The target was a TauD/TfdA family dioxygenase from Verminephrobacter aporrectodeae. Its site combined helices, strands and loops, with a hydrophobic patch beside several acidic side chains.

Target sequence, possibly a single domain: MKMNLGNKIDIPVWQASEGISELRAAYRKHGLVMLRNIRSKLEFLNSLSEMGGVYHHPHAEASGLTHVQVVGSSSDHAHAADRNELGLTGMALTPHSDRSSMTLPPEFLAFWIESQSCIGGASTFVDGHRLIEEMSAHEPEAVQVLTRPKSVVFKSEEGLKESSVISLEGDEFLMRFRFDRMVYLSPDVAAVMPKFNALVRQLTMMINLTSGDGYLVNNHRWLHGRTHFAGARSAYRLLMKRPHLSPI

Starting binder, a 126-residue nanobody: QVQLVESGGGLVQPGGSLRLSCVASGFTFSDDTFASMGWFRQAPGKEREGLSRIVLNDGGSTSYSDSVKGRFTISRDNAKNTVYLQMNSLKPEDTAVYYCARSRFNFRTLEDVDYWGQGTQVTVSS

Structure prediction before any mutation:
């Protein structure tokens, strides 16, 4: 399989001192924006919630924020994956999309590091558009399998969603993916996973973040995750849905 | 290499009709279910604006901007690898360069377009 790995997209950076128009412009480029110099939880919430309506999560505060407070160690508990709590540990999070069991997952995922003193914990990202372009070029039958309706069951505490890894929802691209115990794959989807996961690994970008930094990512387009870390991290996540827009 | 070539522009009187064509090469409509074709226009001194879109999957869902809805119709012919824009009840404010566009995955903003045509002039005047 030949792939052009030498061409990297330029990920925009948004400073907290800039305004919402600049954030939206940055987001439109690739659906991934690095956030810098956010000084407080309130500034994070107020600035980022202008992107869309809050998408409520059962573990979130009333504001919509989820506090991620973790002291990571080499002995992180493996059982967190069974309860969809892996993001609350220092264990690695493999590339995935959030809320895959919902009828329509949130488009916007914002993440902000309040403070950290840790080793590791790089954020990881895989561009789903790039992933599908590469698979279409070299493995078109695999793409057909990944689009087949009701070929994957995504689980959560709130229920089940029968869907596909890739679809057009409202005529727009949507990727739902996780590779853990919270998903059931039909046999033909499972057969594609070695090639799919190899390409995911190959296209994974790693970005180090420090205190006061974060990201805004299109959860319908990008897979995202984190490397293992040891030490302390306090962060916040905000999930948001897009308001209605013209189709053009 | 993907290429999009528009034709069918010209001068027309108010209330008249034109049909634009866009012939695509370098990909096949029936093979690219994630792609959409669409039409944009740009009047002098104004920003390029989206007019209509057709998804290339079997369903062929279409959408239109409010400024042209009811007057313009997008369609395609897979055998000819061609998308059309039928423009009826033309007004002087429809005067612009009209562009054919392709996007894969989404068709929300100009940044979603991965290939543009060269454009064809439409002039609506007495």
């Amino acid at each position: 399989m030949k792939m052009n790995l030498g061409n990297k997209i330029d990920i925009p950076v948004w400073q907290a001192s800039e305004g919402i128009s600049e954030l939206r412009a940055a987001y439109r480029k690739h659906g991934l924006v690095m956030l810098r110099n956010i000084r407080s939880k309130l500034e994070f919430l107020n600035s980022l919630s202008e992107m869309g309506g809050v998408y409520h999560h059962p573990h979130a505060e009333a504001s919509g924020l989820t506090h991620v407070q973790v002291v990571g160690s080499s002995s992180d508990h493996a059982h967190a994956a069974d309860r969809n709590e892996l993001g609350l540990t220092g264990m690695a999070l493999t590339p995935h999309s959030d809320r895959s069991s919902m009828t329509l997952p949130p488009e916007f995922l914002a993440f902000w590091i309040e403070s950290q003193s840790c080793i590791g914990g790089a954020s990881t990202f895989v561009d789903g558009h790039r992933l599908i372009e590469e698979m279409s070029a070299h493995e078109p039958e695999a793409v057909q399998v990944l689009t087949r309706p009701k070929s994957v069951v995504f689980k959560s505490e709130e229920g089940l969603k029968e869907s596909s890894v890739i679809s057009l929802e409202g005529d727009e691209f949507l990727m739902r993916f996780r590779f853990d115990r919270m998903v059931y794959l039909s046999p033909d989807v499972a057969a594609v996973m070695p090639k799919f996961n190899a390409l995911v690994r190959q296209l994974t970008m790693m970005i180090n973040l420090t205190s006061g930094d974060g990201y805004l990512v299109n959860n319908h387009r990008w897979l995202h995750g984190r490397t293992h870390f040891a030490g302390a991290r306090s962060a916040y996540r905000l999930l948001m849905k897009r308001p209605h827009l013209s189709p053009i | 290499q993907v290429q999009l070539v528009e034709s069918g522009g010209g001068l027309v009187q108010p209330g008249g009709s034109l049909r634009l064509s866009c012939v695509a090469s370098g990909f096949t409509f029936s093979d690219d279910t994630f792609a959409s074709m669409g039409w944009f226009r740009q009047a002098p001194g104004k920003e390029r604006e989206g007019l209509s879109r057709i998804v290339l999957n079997d369903g062929g869902s279409t959408s239109y901007s409010d400024s042209v809805k009811g007057r313009f119709t997008i369609s395609r012919d897979n055998a000819k690898n061609t998308v059309y824009l039928q423009m009826n009840s033309l007004k002087p404010e429809d005067t612009a360069v009209y562009y054919c566009a392709r996007s894969r995955f989404n068709f929300r903003t100009l940044e979603d377009v991965d290939y543009w045509g060269q454009g064809t002039q439409v002039t609506v005047s007495s």

Every structure and binding effect described here was computed, not measured. Numbering runs sequentially along each chain rather than following an antibody scheme.

At the start, binder Phe34 in CDR1 and Phe105 in CDR3 covered the patch around target Ile132 and Phe173, while CDR2 faced target Asp171. Each mutant was built from and compared with the current lead, initially the starting binder. All substitutions were in the binder.

## Mutant 1: p.Phe105Tyr

Binder Phe105 lay against target His129, Ile132, Glu133 and Phe173, and its backbone hydrogen-bonded to that of Phe173. The affinity prediction for p.Phe105Tyr was a steep decline from the current lead. No reliable pose emerged, so poor accommodation of the added hydroxyl was only a possible explanation.

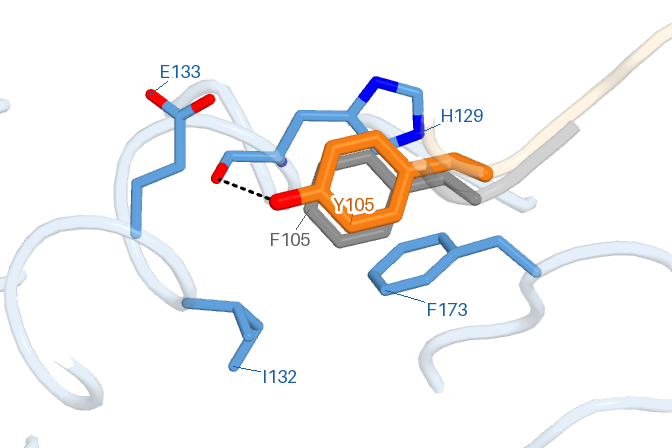
Binder p.Phe105Tyr, with the old side chain gray, the new one orange, and target His129, Ile132, Glu133 and Phe173 blue. In every panel, a dashed line is a polar contact in that particular model; some don't hold up in repeat predictions, and the text doesn't count them.

## Mutant 2: p.Ser61Asn/p.Phe105Val

These substitutions replaced CDR2's Ser61, which hydrogen-bonded to target Asp171, and the Phe105 ring on the hydrophobic patch. What happened to predicted binding was that it fell sharply. The binder could not be placed with confidence. Valine probably offered too little packing surface, but the two effects were not separated.

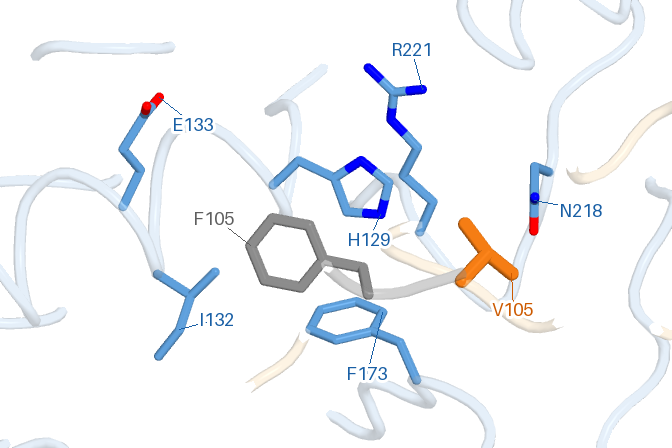
Binder p.Phe105Val with target His129, Ile132, Glu133, Phe173, Asn218 and Arg221.

## Mutant 3: p.Ser36Ile

Ser36 in CDR1 had no consistent contact with the target. The prediction for p.Ser36Ile was affinity-enhancing, and this mutant became the current lead. Ile36 only grazed target Asp171, but binder Arg53 exchanged a hydrogen bond to that residue's backbone for a salt bridge, and binder Asn106 settled against target Glu172. The bulkier side chain may have helped indirectly, by positioning its neighbors.

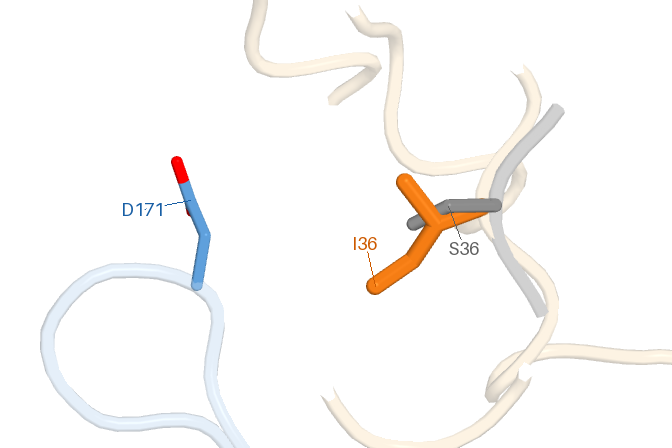
Binder p.Ser36Ile with target Asp171.

## Mutant 4: p.Thr33Ser/p.Ser61Thr

Thr33 in CDR1 brushed target Leu168, while binder Ser61 hydrogen-bonded to target Asp171. With both substitutions present, modelled binding appeared greatly diminished. Neither new residue held a steady contact, and binder Val55 left target Asp171. New contacts formed by binder Phe34, Ile36 and Phe107 evidently did not compensate. A loosened CDR2 was a plausible cause, though neither substitution was tested alone.

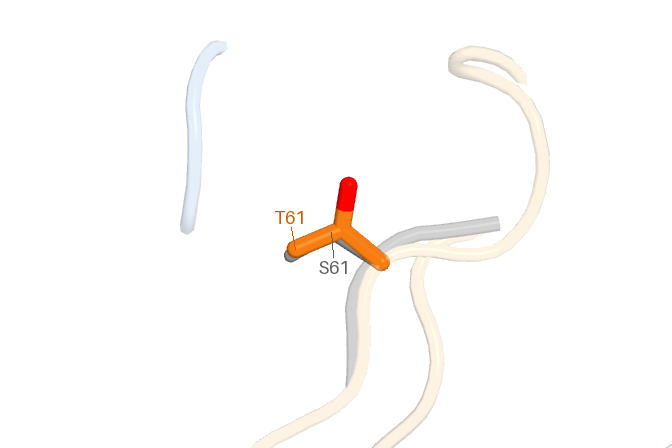
Binder p.Ser61Thr, with the old binder overlaid on the new pose and no target residue near enough to draw.

## Mutant 5: p.Phe105Thr/p.Asn106Pro

In CDR3, Phe105 covered the patch and paired with the backbone of target Phe173, while Asn106 rested on target Glu172. In short, the pair was expected to bind far worse. No dependable pose was obtained. Threonine removed the ring and proline restricted the backbone, and either could have disrupted the fit along the target strand.

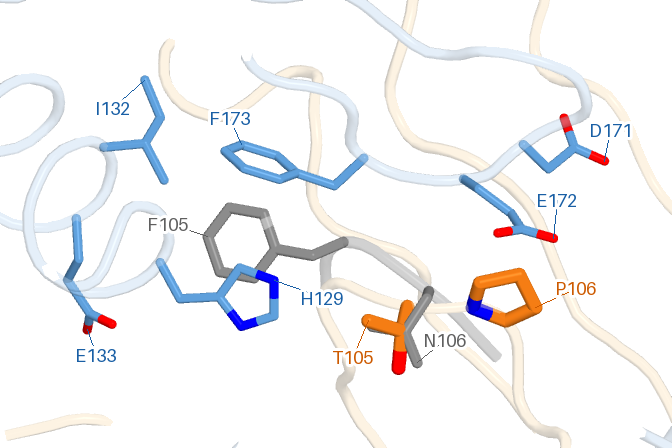
Binder p.Phe105Thr/p.Asn106Pro with target His129, Ile132, Glu133, Asp171, Glu172 and Phe173.

## Mutant 6: p.Ser61Pro

Here binder Ser61, hydrogen-bonded to target Asp171, was changed alone. Computed affinity for p.Ser61Pro showed a decline from the current lead. Proline made only glancing contact with the aspartate. It has neither a hydroxyl nor a backbone NH to offer a carboxylate, so the missing hydrogen bond probably explained the cost.

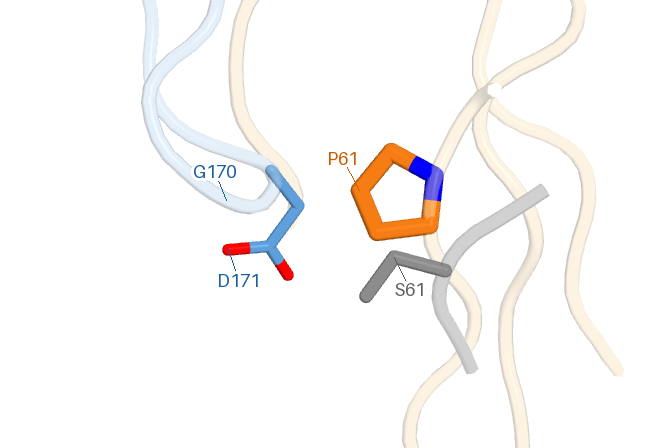
Binder p.Ser61Pro with target Gly170 and Asp171.

## Mutant 7: p.Phe105Ser

A small polar side chain replaced the binder ring that met target His129, Ile132, Glu133 and Phe173. With p.Phe105Ser, predicted binding went down. Ser105 merely brushed target His129, and the backbone hydrogen bond disappeared. Binder Phe34 lost target Ile132, and binder Arg108 lost its salt bridge to target Glu107, although CDR1 gained other contacts. The ring thus seemed to seat the surrounding interface as well.

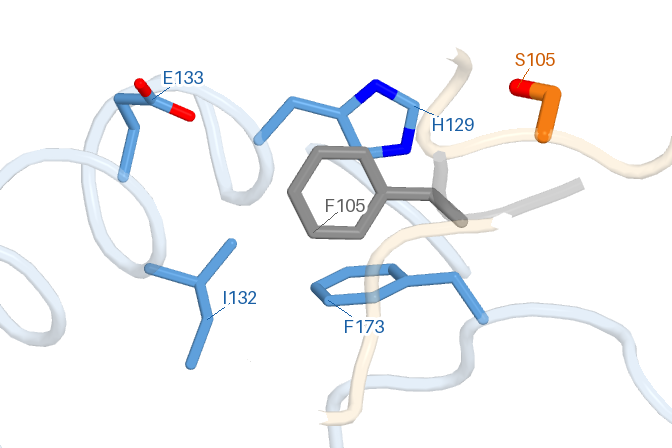
Binder p.Phe105Ser with target His129, Ile132, Glu133 and Phe173.

## Mutant 8: p.Asn106His

Binder Asn106 lay against target Glu172. The substitution p.Asn106His was computed to be affinity-reducing. Histidine touched target His129 and Glu172 only lightly, suggesting that its larger ring fitted beside the glutamate less well than a compact side chain.

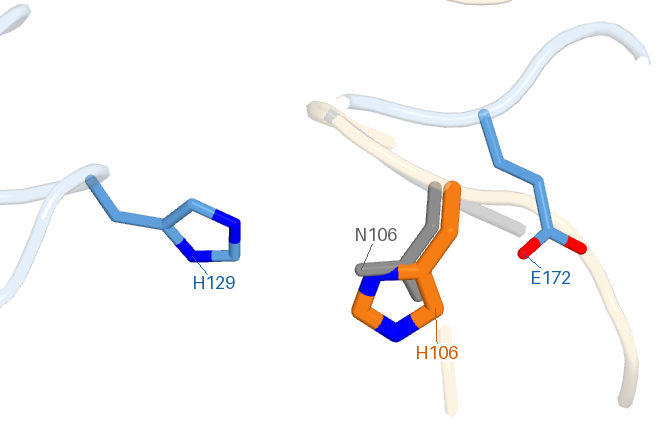
Binder p.Asn106His with target His129 and Glu172.

## Mutant 9: p.Phe105Val

Valine was now tried alone in place of binder Phe105, the ring spanning target His129, Ile132, Glu133 and Phe173. In its presence, predicted binding appeared severely diminished. There was no trustworthy pose to inspect. Hydrophobicity alone seemed insufficient, although the contacts could not explain why valine fared worse than serine.

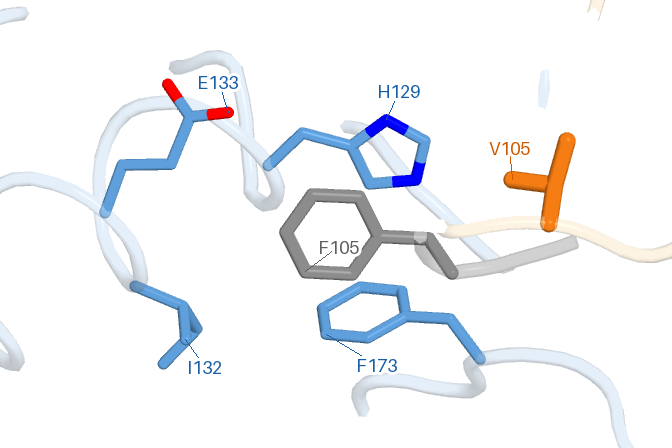
Binder p.Phe105Val overlaid on the earlier design's pose, with target His129, Ile132, Glu133 and Phe173.

## Mutant 10: p.Val55Ala

Val55 in CDR2 rested against target Asp171. Put briefly, the prediction for p.Val55Ala was better binding, and the substitution was carried forward. Alanine kept that contact. Binder Asn57 and the Ser61 backbone gained hydrogen bonds to the aspartate, and Asn57 also reached target Leu168, while binder Arg53 lost its salt bridge to Asp171. The smaller side chain probably let CDR2 close more snugly around the carboxylate.

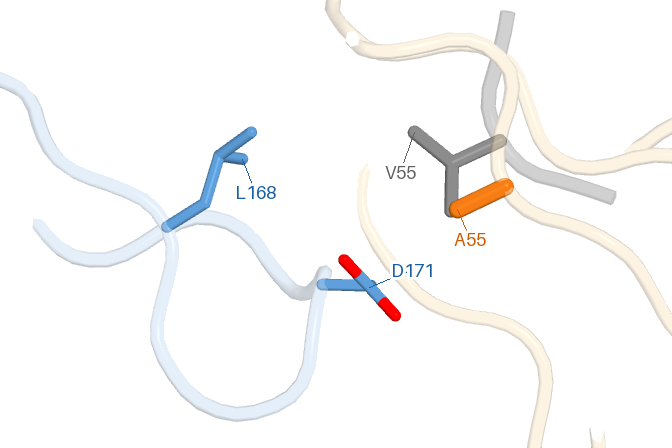
Binder p.Val55Ala with target Leu168 and Asp171.

## Mutant 11: p.Gly60Met/p.Phe105Tyr

Gly60 in CDR2 skimmed target Asp171, and binder Phe105 now lay against target His129, Glu133 and Phe173. The affinity prediction for the pair was a decline from the current lead. Met60 found no steady partner, while Tyr105 kept the backbone hydrogen bond but lost target Glu133. Binder Phe34 and Asn57 left target Leu168, and binder Ile36 replaced Ala55 against target Asp171. Either substitution could have disturbed the packing.

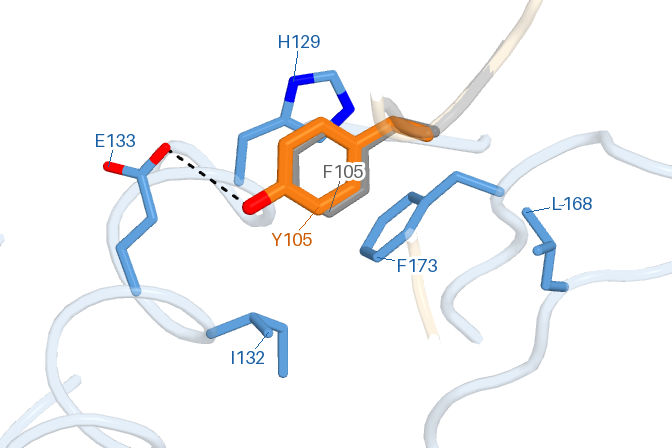
Binder p.Phe105Tyr with target His129, Ile132, Glu133, Leu168 and Phe173.

## Mutant 12: p.Arg108Asp

Arg108 in CDR3 formed salt bridges with target Glu107 and Glu172, while lying against the like-charged target Arg242. What happened to computed binding with p.Arg108Asp was that it dropped. Aspartate paired with Arg242, but gave up the original bridges and brought negative charge near Glu172. The glutamates apparently mattered more than the nearby arginine.

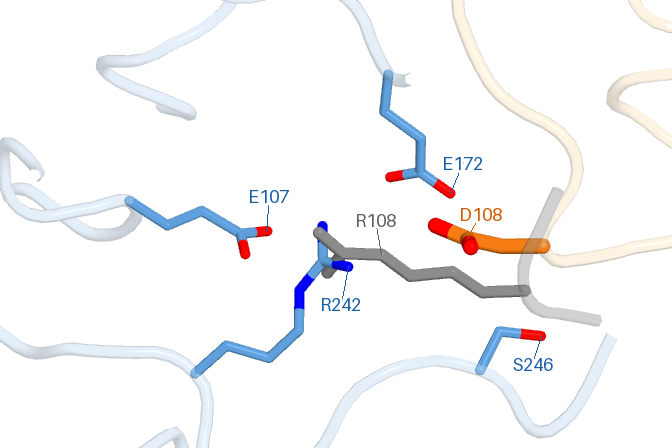
Binder p.Arg108Asp with target Glu107, Glu172, Arg242 and Ser246.

## Mutant 13: p.Thr33Ile/p.Asn106Thr

Binder Thr33 lightly touched target Leu168, and binder Asn106 leaned on target Glu172. Together the substitutions were predicted to be affinity-enhancing, and both entered the current lead. Ile33 grazed target Thr147 and Leu168, while Thr106 retained the packing against Glu172 and added a hydrogen bond to it. A short hydroxyl-bearing side chain plausibly suited that carboxylate, but the gain could be assigned only to the pair.

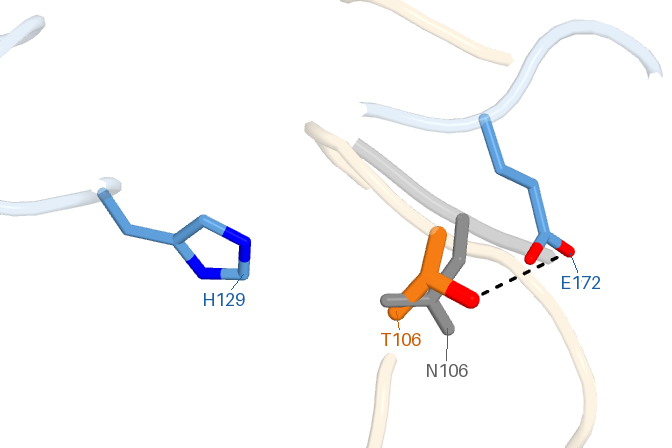
Binder p.Asn106Thr with target His129 and Glu172.

## Mutant 14: p.Arg108Asp

The charge reversal recurred in the updated lead, where binder Arg108 still bridged target Glu107 and Glu172. With aspartate present, modelled binding appeared greatly diminished. Asp108 sat near Glu172, this time without a bridge to target Arg242. Binder Arg53 and Thr106 lost their polar links to Glu172, and binder Phe105 lost its backbone hydrogen bond. Repulsion may have unsettled this whole stretch of interface.

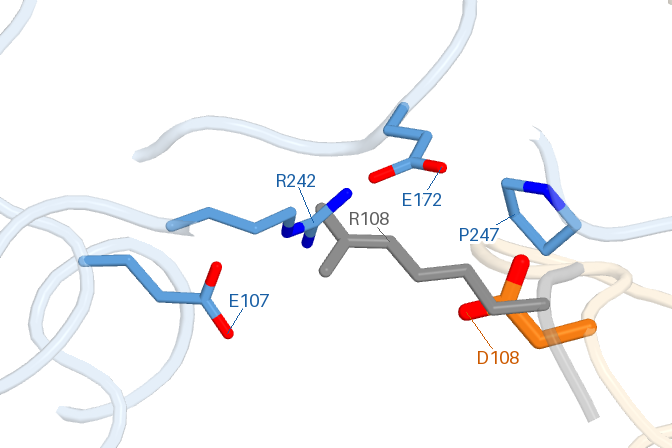
Binder p.Arg108Asp with target Glu107, Glu172, Arg242 and Pro247.

## Mutant 15: p.Arg104Glu

Arg104 in CDR3 formed a salt bridge with target Glu133. In brief, p.Arg104Glu was expected to bind worse. The new glutamate made no lasting contact, and binder Ser63 parted from target Pro247. Losing charge complementarity with the helix was the likely reason.

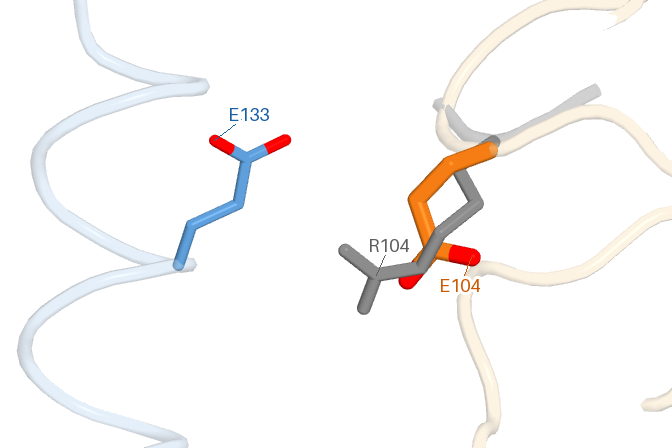
Binder p.Arg104Glu with target Glu133.

## Mutant 16: p.Gly59Ala

Gly59 in CDR2 made marginal contact with target Asp171. Predicted affinity for p.Gly59Ala showed no real departure from the current lead, which was retained. Alanine had no steady contact, and the backbone of binder Ser61 lost its hydrogen bond to Asp171. That bond may have been dispensable while the serine side chain still engaged the aspartate.

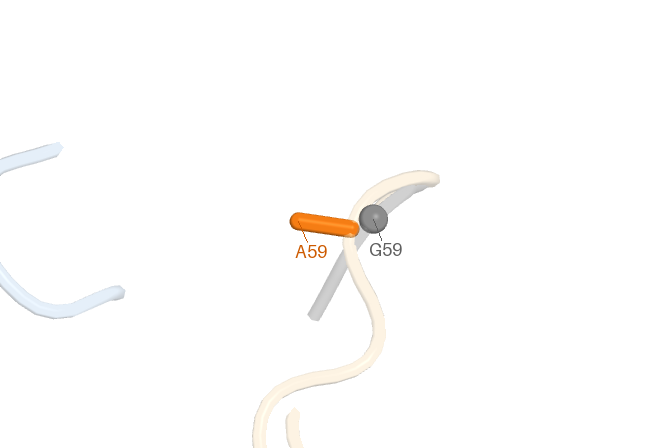
Binder p.Gly59Ala, with no target residue near enough to draw.

## Mutant 17: p.Ile36Asn/p.Phe105Lys

Binder Ile36 grazed target Asp171, while binder Phe105 met target His129, Glu133 and Phe173. With both replaced, predicted binding went down steeply. The pose shifted: Asn36 hydrogen-bonded to the backbone of target Asp171, and Lys105 left the patch to bridge target Glu107, near Glu172 and Arg242. Binder Arg108 lost its own bridge to Glu107. The new polar contacts probably could not replace aromatic packing, though neither substitution was isolated.

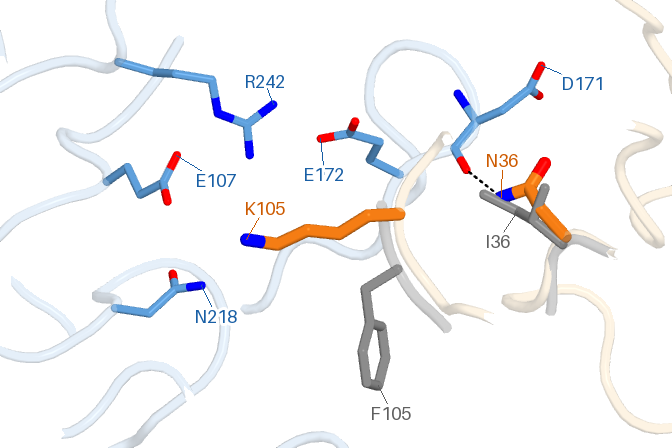
Binder p.Ile36Asn/p.Phe105Lys, with the old binder overlaid on the new pose, and target Glu107, Asp171, Glu172, Asn218 and Arg242.

## The resulting design

The best design overall was mutant 13, carrying p.Thr33Ile/p.Ser36Ile/p.Val55Ala/p.Asn106Thr. It was predicted to bind far better than the start, with moderate confidence in the modelled interface.

Final sequence: QVQLVESGGGLVQPGGSLRLSCVASGFTFSDDIFAIMGWFRQAPGKEREGLSRIALNDGGSTSYSDSVKGRFTISRDNAKNTVYLQMNSLKPEDTAVYYCARSRFTFRTLEDVDYWGQGTQVTVSS

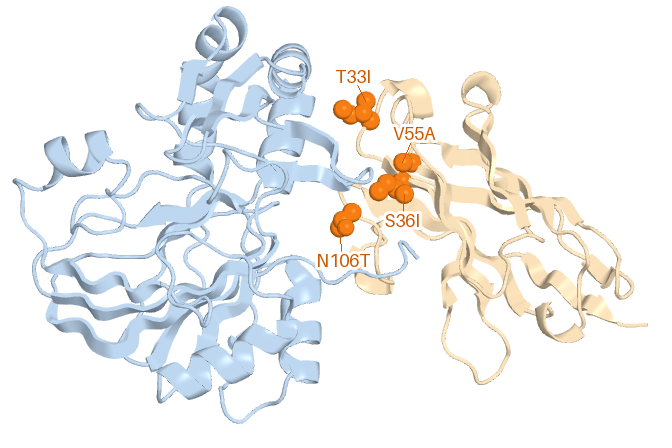
The whole final complex, with the target pale blue, the binder pale orange and side chains that differ from the start as orange spheres.

The predictions favored phenylalanine at binder position 105, packed against the patch and backbone-paired with target Phe173. Every mutant replacing it fared worse, even with tyrosine. Binder Phe34 covered the adjoining hydrophobic surface but was never varied. Around this aromatic core, the predictions favored arginine at binder positions 104 and 108, facing target Glu133 and Glu107/Glu172 respectively.

Near target Asp171, they favored a small residue at binder position 55, hydrogen-bond donors such as Ser61 and the unvaried Asn57, and isoleucine over serine at 36. Compact, polar Thr106 against target Glu172 was favored together with binder Ile33. The changes to avoid in the binder, by these predictions, were replacing Phe105, placing acids at 104 or 108, enlarging 106 to histidine, and giving up the side-chain hydrogen bond at 61.